# Changes to an antibody Fv against a bacterial ArsR-type domain

The binder covered a surface of helices, strands and loops on a bacterial HTH arsR-type domain-containing protein. Acidic side chains lined one side, basic ones lined the other, and a leucine and a tyrosine lay between them. Structures and outcomes alike were computed, and no assay was involved.

Target: MKAKLPTEVLDQIAERFRVLAEPTRLKILNVLLGGEHTVSELVEETGLNQANVSKHLGLLRSMNFVDRRKEGLYAYYSVSDPSVGTLCDIMCGRLEAHAEEQIALLGSSD

Starting Fv: VH: EVQLQESGPSLVKPSQTLSLTCSVTGVPVERDEWNWIRKFPGNKFEYMGYITRYGKTSYNPSLKSRISFTRDTSKNQFYLKLNSVTTEDTATYYCAIRAGEIWGAGTTVTVSS VL: DVVMTQSPVSLPVSLGDQASISCRSSQSLLDAFGDNYLHWFLQKPGQSPKLLIYKASNRASGVPDRFSGSGSGTDFTFKISRVEAEDLGVYFCFQEFDPPYTFGGGTKLEIK

This is the structural model for those sequences.
């Protein structure tokens, strides 16, 4: 990361993190990391209602985290930003490492 | 080009289970979303539900205790079962792709003793 | 359930006339991307329904340009610029926004 970023770039970075900092949107992204889905498919995989799924897809699309392709009546959504998968791997790895440290501490202290 | 054809009984007795088959050509059944829709006498349509590419099903709540969809990828077919039918289930039944982008020819089912 | 109110129920026309059909929904059909999940079908006598217009204003493949759709939110209009004999039948609007998906009551286009 470069030493100094313009305030406008920092604001954009913050907004991207804000959009990702929502469990509902993370649930949608987690499904999409397994392949492209329509809104009805996301409804069935996530248990969210259709209006809610559509709203969150709009927010994710506005930050270029998902792509939308149309085929006839249906729109198909996919993860478009490779950083989404990378961020998930990083965060899951840190959660696993922290859990392993807690298990080791509990086992040594009894 | 996608083609759909419904098949099944034209007459079913009350309290029995209605079973219909939709035969699909032009696309593998596992690659799309499939629907059942029925038309009652008097030009009244009812959307019955869908089955997704991933095998998940969604049904009209008015039918959810009586209805199930399945599919068979080896025969390229998908199916409707409607339990405990009454005369109110008399309708023309259509299968469709992607909420009616293309419809089958329709099959008329009469529920009568 | 979203109630779809279609008018008129019957629309008598002469060949070559303009035809206009209204469809109203009890709630907005507009999604976060600006798409209205409202579709128009035609069922001719003895045939299965055929898609004419999807997402309020898009013509389906092979549909002549004399057919058009407009509207947004809760109010939608379907128009035929010049009616031909092959256009006769029953027209239905259909919402695919909020399950269970629902149809309008239909408009019969017939010769007066």
């Amino acid at each position: 990361m470069k030493a100094k970023l313009p305030t406008e770039v920092l604001d954009q970075i913050a907004e991207r993190f804000r959009v990702l900092a929502e469990p509902t949107r993370l649930k949608i992204l987690n499904v999409l990391l397994g392949g492209e889905h329509t809104v009805s498919e996301l409804v069935e995989e996530t248990g969210l209602n259709q209006a809610n799924v559509s709203k969150h897809l709009g927010l994710l699309r506005s930050m270029n985290f998902v792509d939308r392709r149309k085929e006839g009546l249906y729109a198909y959504y996919s993860v478009s930003d490779p950083s989404v998968g990378t961020l998930c791997d990083i965060m899951c790895g840190r959660l696993e490492a922290h859990a392993e440290e807690q298990i080791a501490l509990l086992g040594s202290s009894d | 080009e996608v083609q759909l054809q419904e098949s099944g009984p034209s007459l079913v007795k009350p309290s029995q289970t209605l079973s219909l088959t939709c035969s699909v050509t032009g696309v593998p059944v596992e690659r799309d979303e499939w629907n059942w829709i029925r038309k009652f006498p008097g030009n009244k349509f009812e959307y019955m539900g869908y089955i997704t590419r991933y095998g998940k099903t969604s049904y009209n709540p008015s039918l959810k205790s009586r209805i199930s969809f399945t599919r068979d990828t080896s025969k390229n077919q998908f199916y409707l079962k409607l339990n405990s039918v009454t005369t109110e289930d008399t309708a023309t039944y259509y299968c469709a792709i992607r909420a009616g982008e293309i419809w089958g020819a329709g099959t008329t089912v009469t529920v009568s003793s | 359930d979203v109630v779809m109110t279609q008018s008129p129920v019957s629309l008598p026309v002469s060949l070559g006339d303009q035809a206009s059909i209204s469809c109203r929904s009890s709630q907005s059909l507009l999604d976060a991307f600006g798409d209205n999940y409202l579709h128009w079908f035609l069922q001719k006598p003895g045939q299965s329904p055929k898609l004419l217009i999807y997402k309020a204003s898009n013509r389906a493949s092979g549909v002549p340009d004399r057919f058009s759709g407009s509207g947004s939110g809760t109010d939608f209009t379907f128009k035929i610029s010049r009616v031909e004999a092959e256009d006769l039948g029953v027209y239905f609007c259909f919402q695919e926004f909020d399950p269970p998906y629902t149809f309008g009551g239909g408009t019969k286009l017939e010769i007066k």

Each design was built on and compared with the baseline, the best design so far, and only improvements were kept. Numbering is sequential along each chain, and residues without a chain label belong to the target.

## Heavy-chain threonine 52 to isoleucine, light-chain proline 99 to threonine and tyrosine 101 to tryptophan

The predicted effect was strongly negative, with no reliable bound structure. Heavy-chain Thr52 had rested against Glu41, while light-chain Pro99 and Tyr101 had met Gln50. Larger side chains may have crowded these polar sites.

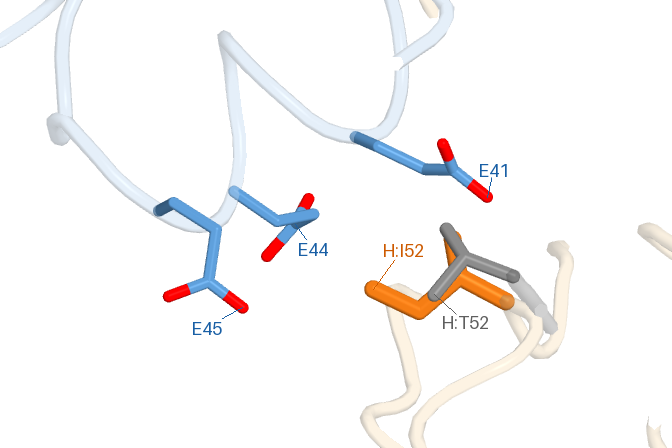
Heavy-chain threonine 52 to isoleucine is shown near Glu41, Glu44 and Glu45, with the old side chain gray, the new orange and target residues blue. Here and below, any dashes link polar atoms that lie close in one sampled model; the text follows the consensus of the predictions, so the two can differ.

## Heavy-chain tyrosine 54 to lysine, light-chain tyrosine 54 to leucine and phenylalanine 97 to asparagine

This design had a large negative predicted effect, and its placement was uncertain. Three aromatic rings went at once, including heavy-chain Tyr54 against His37 and Glu41 and light-chain Tyr54 against Gly72 and Leu73. Lost packing was a plausible cause.

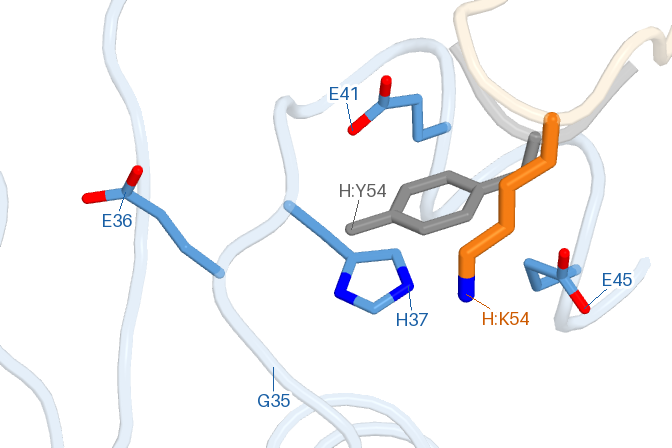
Heavy-chain tyrosine 54 to lysine is shown near Glu36, His37 and Glu41.

## Heavy-chain arginine 98 to methionine and glutamate 101 to asparagine

The prediction turned sharply negative, leaving no trustworthy complex. These CDR-H3 residues had lain against Tyr74 and Leu73, respectively. Their length or charge may have helped shape the loop around that pair.

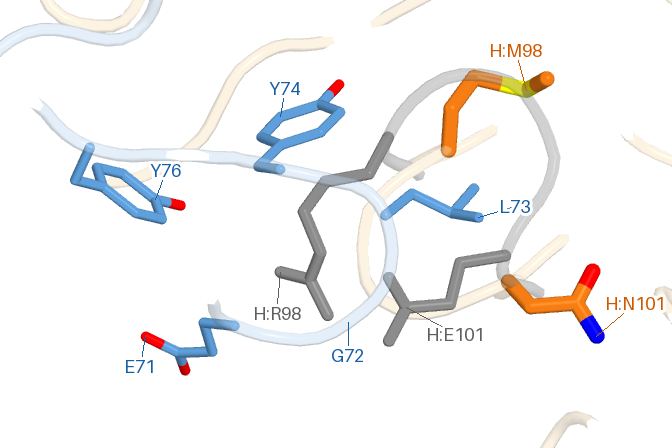
Heavy-chain arginine 98 to methionine and glutamate 101 to asparagine are shown near Leu73 and Tyr74.

## Light-chain aspartate 98 to proline

The predicted effect was positive, and this design became the baseline. The CDR-L3 aspartate had made no stable contact, and proline only grazed Gln50. Light-chain Phe97 now packed against Gln50, although it and light-chain Tyr101 lost their hydrogen bonds to that residue. Proline may have helped by restricting the loop's shape.

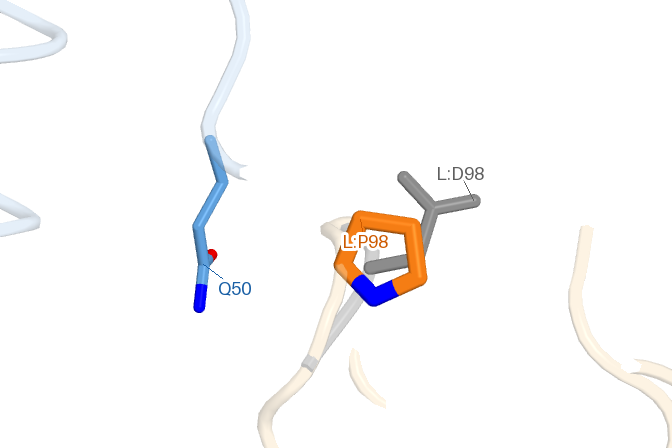
Light-chain aspartate 98 to proline is shown beside Gln50.

## Heavy-chain arginine 53 to histidine

This single change had a strongly negative predicted effect, and no dependable binding mode emerged. The CDR-H2 arginine had formed a salt bridge with Glu41, hydrogen-bonded to the Glu36 backbone and packed against Tyr76. Histidine, shorter and mostly neutral, probably could not serve this acidic patch.

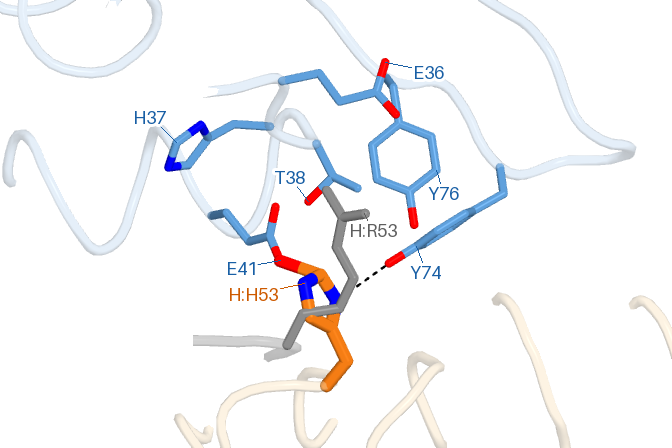
Heavy-chain arginine 53 to histidine is shown near Glu36, Glu41 and Tyr76.

## Heavy-chain glutamate 33 to isoleucine and alanine 99 to tryptophan

The outcome was predicted to be very negative, with the complex poorly defined. Heavy-chain Glu33 had hydrogen-bonded to Ser40 and Tyr74, which an isoleucine side chain cannot do. Heavy-chain Ala99 had touched Tyr74, where tryptophan may have been too bulky.

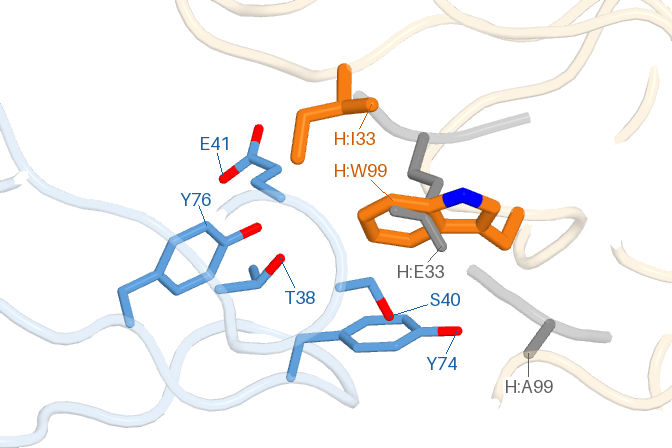
Heavy-chain glutamate 33 to isoleucine and alanine 99 to tryptophan are shown near Ser40 and Tyr74.

## Heavy-chain tyrosine 54 to lysine and light-chain alanine 32 to glycine

The predicted effect was negative, again without a reliable structure. Despite nearby glutamates, lysine may have been a poor substitute for a ring against His37. Light-chain Ala32 had bonded to Ser54 through its backbone, and glycine could have loosened that loop.

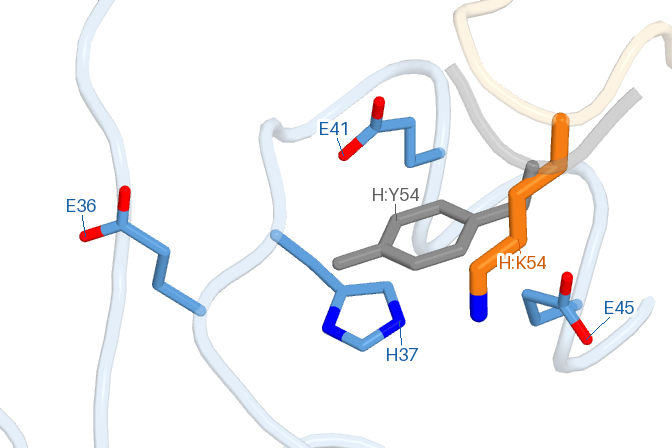
Heavy-chain tyrosine 54 to lysine is shown near Glu36, His37, Glu41 and Glu45.

## Heavy-chain serine 58 to proline and light-chain tyrosine 54 to asparagine

A large negative effect was predicted, and the binder could not be placed confidently. Proline removed the hydroxyl available to Glu44 and may have distorted the backbone. Asparagine, like leucine earlier, removed the framework ring covering Gly72 and Leu73.

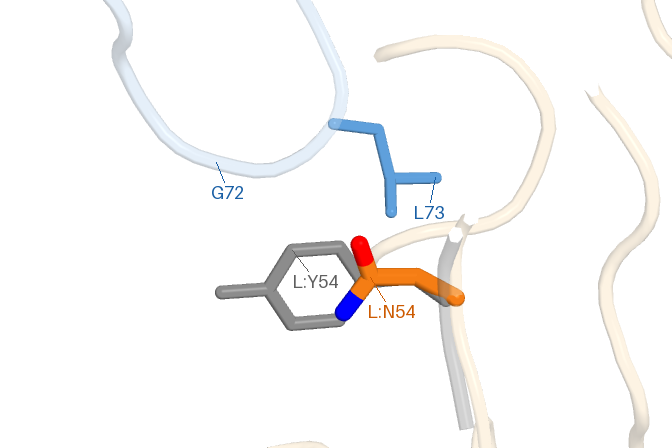
Light-chain tyrosine 54 to asparagine is shown beside Gly72 and Leu73.

## Heavy-chain serine 58 to valine and light-chain tyrosine 101 to glycine

The pair was strongly negative in prediction and gave no credible complex. Valine could not keep the serine's hydrogen bond to Glu44. Light-chain Tyr101 had only brushed Ser40 and Gln50, so any cost of glycine may have come from within the antibody.

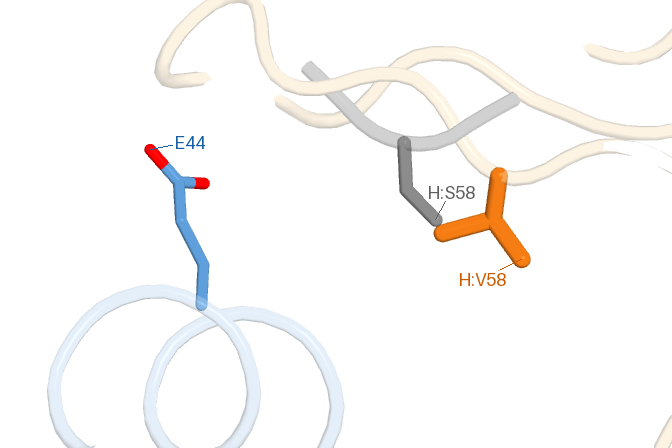
Heavy-chain serine 58 to valine is shown beside Glu44.

## Heavy-chain serine 58 to tyrosine and light-chain glutamate 96 to serine

The predicted effect was positive, and both changes entered the baseline. Heavy-chain Tyr58 scarcely reached Glu44, so the serine's hydrogen bond was dispensable here. Light-chain Ser96 kept the backbone bond to Gln50 but gave up the glutamate's contacts with Tyr74. Light-chain Lys55 moved its hydrogen bond from the Leu73 backbone to that of Gly72. These contacts did not explain the gain.

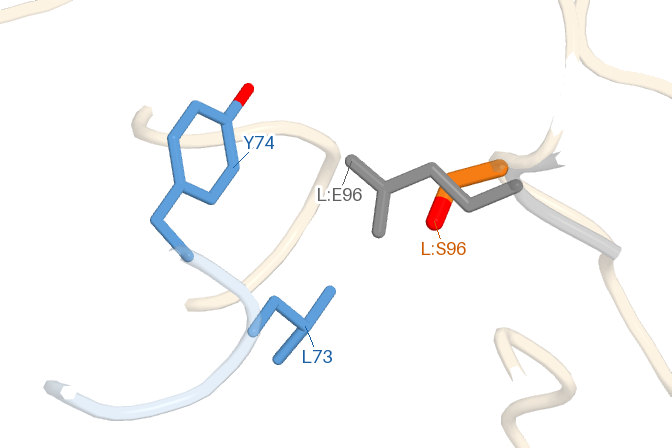
Light-chain glutamate 96 to serine is shown near Leu73 and Tyr74.

## Heavy-chain alanine 99 to leucine and light-chain phenylalanine 33 to glutamate

The predicted effect was neutral, and the baseline stood. Leucine extended the packing from Tyr74 to Leu73. In CDR-L1, glutamate traded the ring's packing on Leu57, Gly58 and Tyr77 for a salt bridge with Arg61 and a hydrogen bond to Tyr77. Heavy-chain Arg53 and Glu101 each lost a hydrogen bond, so gains and losses may have cancelled.

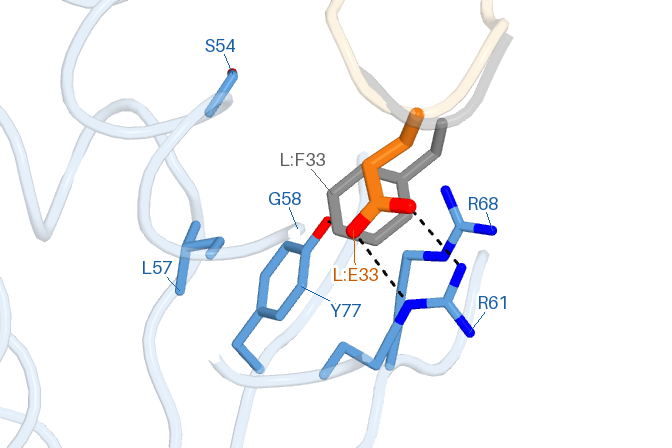
Light-chain phenylalanine 33 to glutamate is shown near Leu57, Arg61, Arg68 and Tyr77.

## Heavy-chain alanine 99 to leucine, light-chain phenylalanine 33 to glutamate and lysine 55 to arginine

Together these had a positive predicted effect and formed the new baseline. Only light-chain Arg55 distinguished this design from the preceding one, so it made the difference in this setting. It kept the Gly72 backbone bond and packed against Lys70 instead of Leu73, despite the like charge.

Heavy-chain Leu99 added a backbone bond to Tyr74, light-chain Glu33 paired with Arg61, and light-chain Tyr37 gained a hydrogen bond to Arg68. The arginine may have settled the neighboring loops.

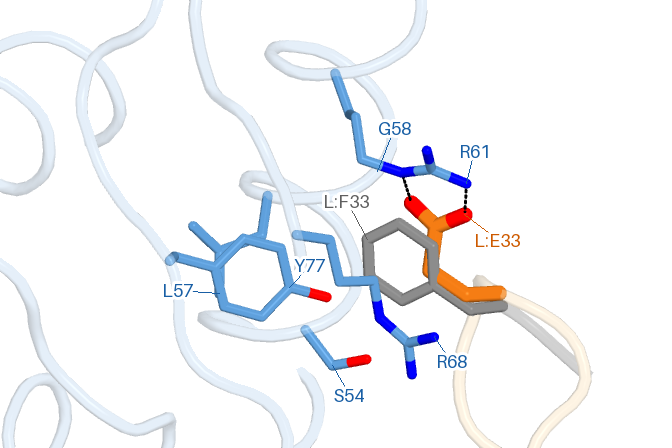
Light-chain phenylalanine 33 to glutamate is shown near Ser54, Arg61 and Arg68.

## Heavy-chain threonine 52 to alanine and arginine 98 to isoleucine, light-chain histidine 39 to valine

The predicted effect was heavily negative, and the bound arrangement was unreliable. The original residues had packed against Glu41, Tyr74 and Leu73, respectively. Their smaller replacements may have left gaps, though no single change could be blamed.

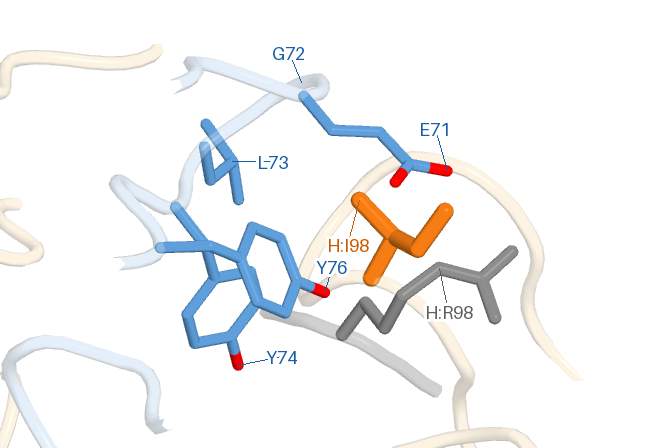
Heavy-chain arginine 98 to isoleucine is shown near Leu73, Tyr74 and Tyr76.

## Light-chain proline 99 to alanine

The prediction was essentially unchanged, and proline stayed. Alanine replaced packing against Gln50 with a backbone hydrogen bond to it, apparently an even exchange.

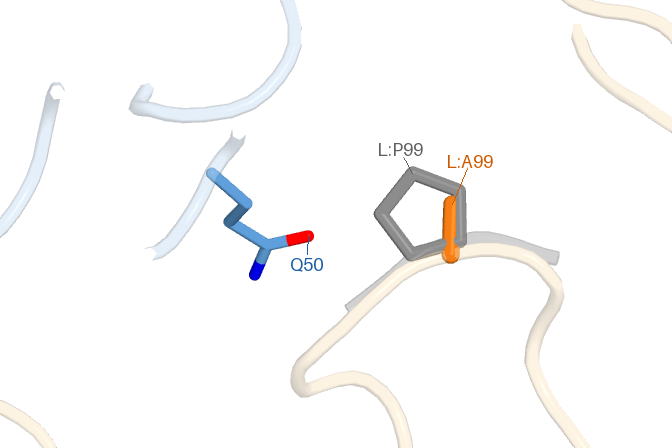
Light-chain proline 99 to alanine is shown beside Gln50.

## Heavy-chain glutamate 33 to methionine and light-chain glutamate 33 to aspartate

A negative effect was predicted. Aspartate kept the Arg61 salt bridge, added one with Arg68 and hydrogen-bonded to Tyr77. Methionine packed against Thr38, Glu41, Tyr74 and Tyr76 but lost the hydrogen bonds to Ser40 and Tyr74, and heavy-chain Leu99 lost its own to Tyr74. Those polar losses may have outweighed the additions.

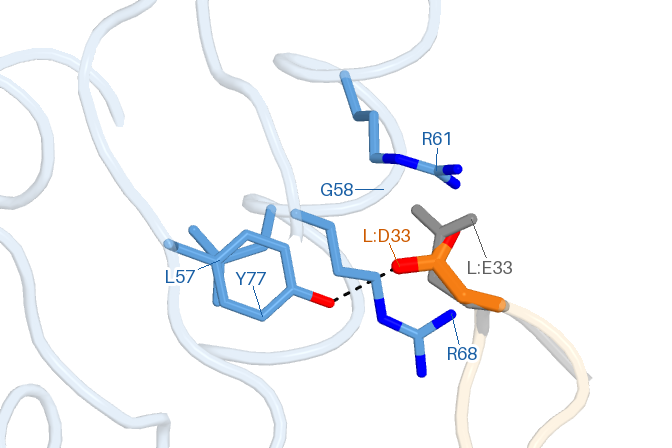
Light-chain glutamate 33 to aspartate is shown near Arg61, Arg68 and Tyr77.

## The final design

The best design carried heavy-chain Tyr58 and Leu99 with light-chain Glu33, Arg55, Ser96 and Pro98. It was predicted to be far better than the start, with moderate confidence in its interface.

Final Fv: VH: EVQLQESGPSLVKPSQTLSLTCSVTGVPVERDEWNWIRKFPGNKFEYMGYITRYGKTYYNPSLKSRISFTRDTSKNQFYLKLNSVTTEDTATYYCAIRLGEIWGAGTTVTVSS VL: DVVMTQSPVSLPVSLGDQASISCRSSQSLLDAEGDNYLHWFLQKPGQSPKLLIYRASNRASGVPDRFSGSGSGTDFTFKISRVEAEDLGVYFCFQSFPPPYTFGGGTKLEIK

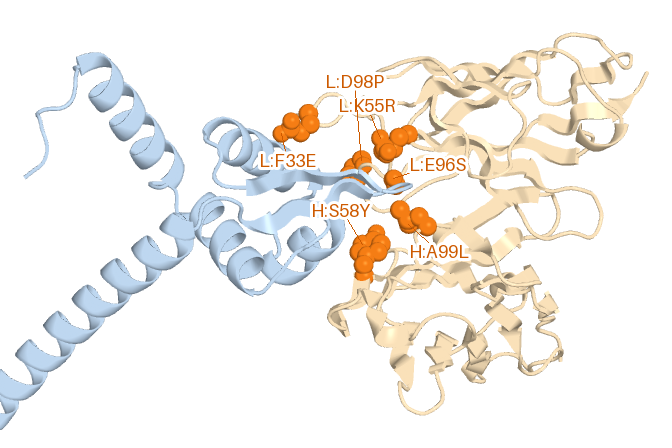
The final complex is shown with the target pale blue, the binder pale orange and changed side chains as orange spheres.

## What the predictions favored

At the acidic patch around Glu36 and Glu41, the predictions favored a long cation, heavy-chain Arg53, the clearest individual requirement. The basic side, Arg61, Arg68 and Lys70, was met by light-chain carboxylates at 31, 33 and 35. Arginine was preferred to lysine at light-chain 55 once heavy-chain Leu99 and light-chain Glu33 were present.

Leu73 and Tyr74 were enclosed by heavy-chain Arg98, Leu99 and Glu101 and light-chain His39 and Tyr54, with heavy-chain Glu33 hydrogen-bonding to Ser40 and Tyr74. Near Gln50, proline was favored at light-chain 98, and either proline or alanine served at 99.

The predictions argued against histidine at heavy-chain 53. Designs that removed either chain's Tyr54, or put a nonpolar residue at heavy-chain 33 or 98, also fared worse, although those changes were never tested alone.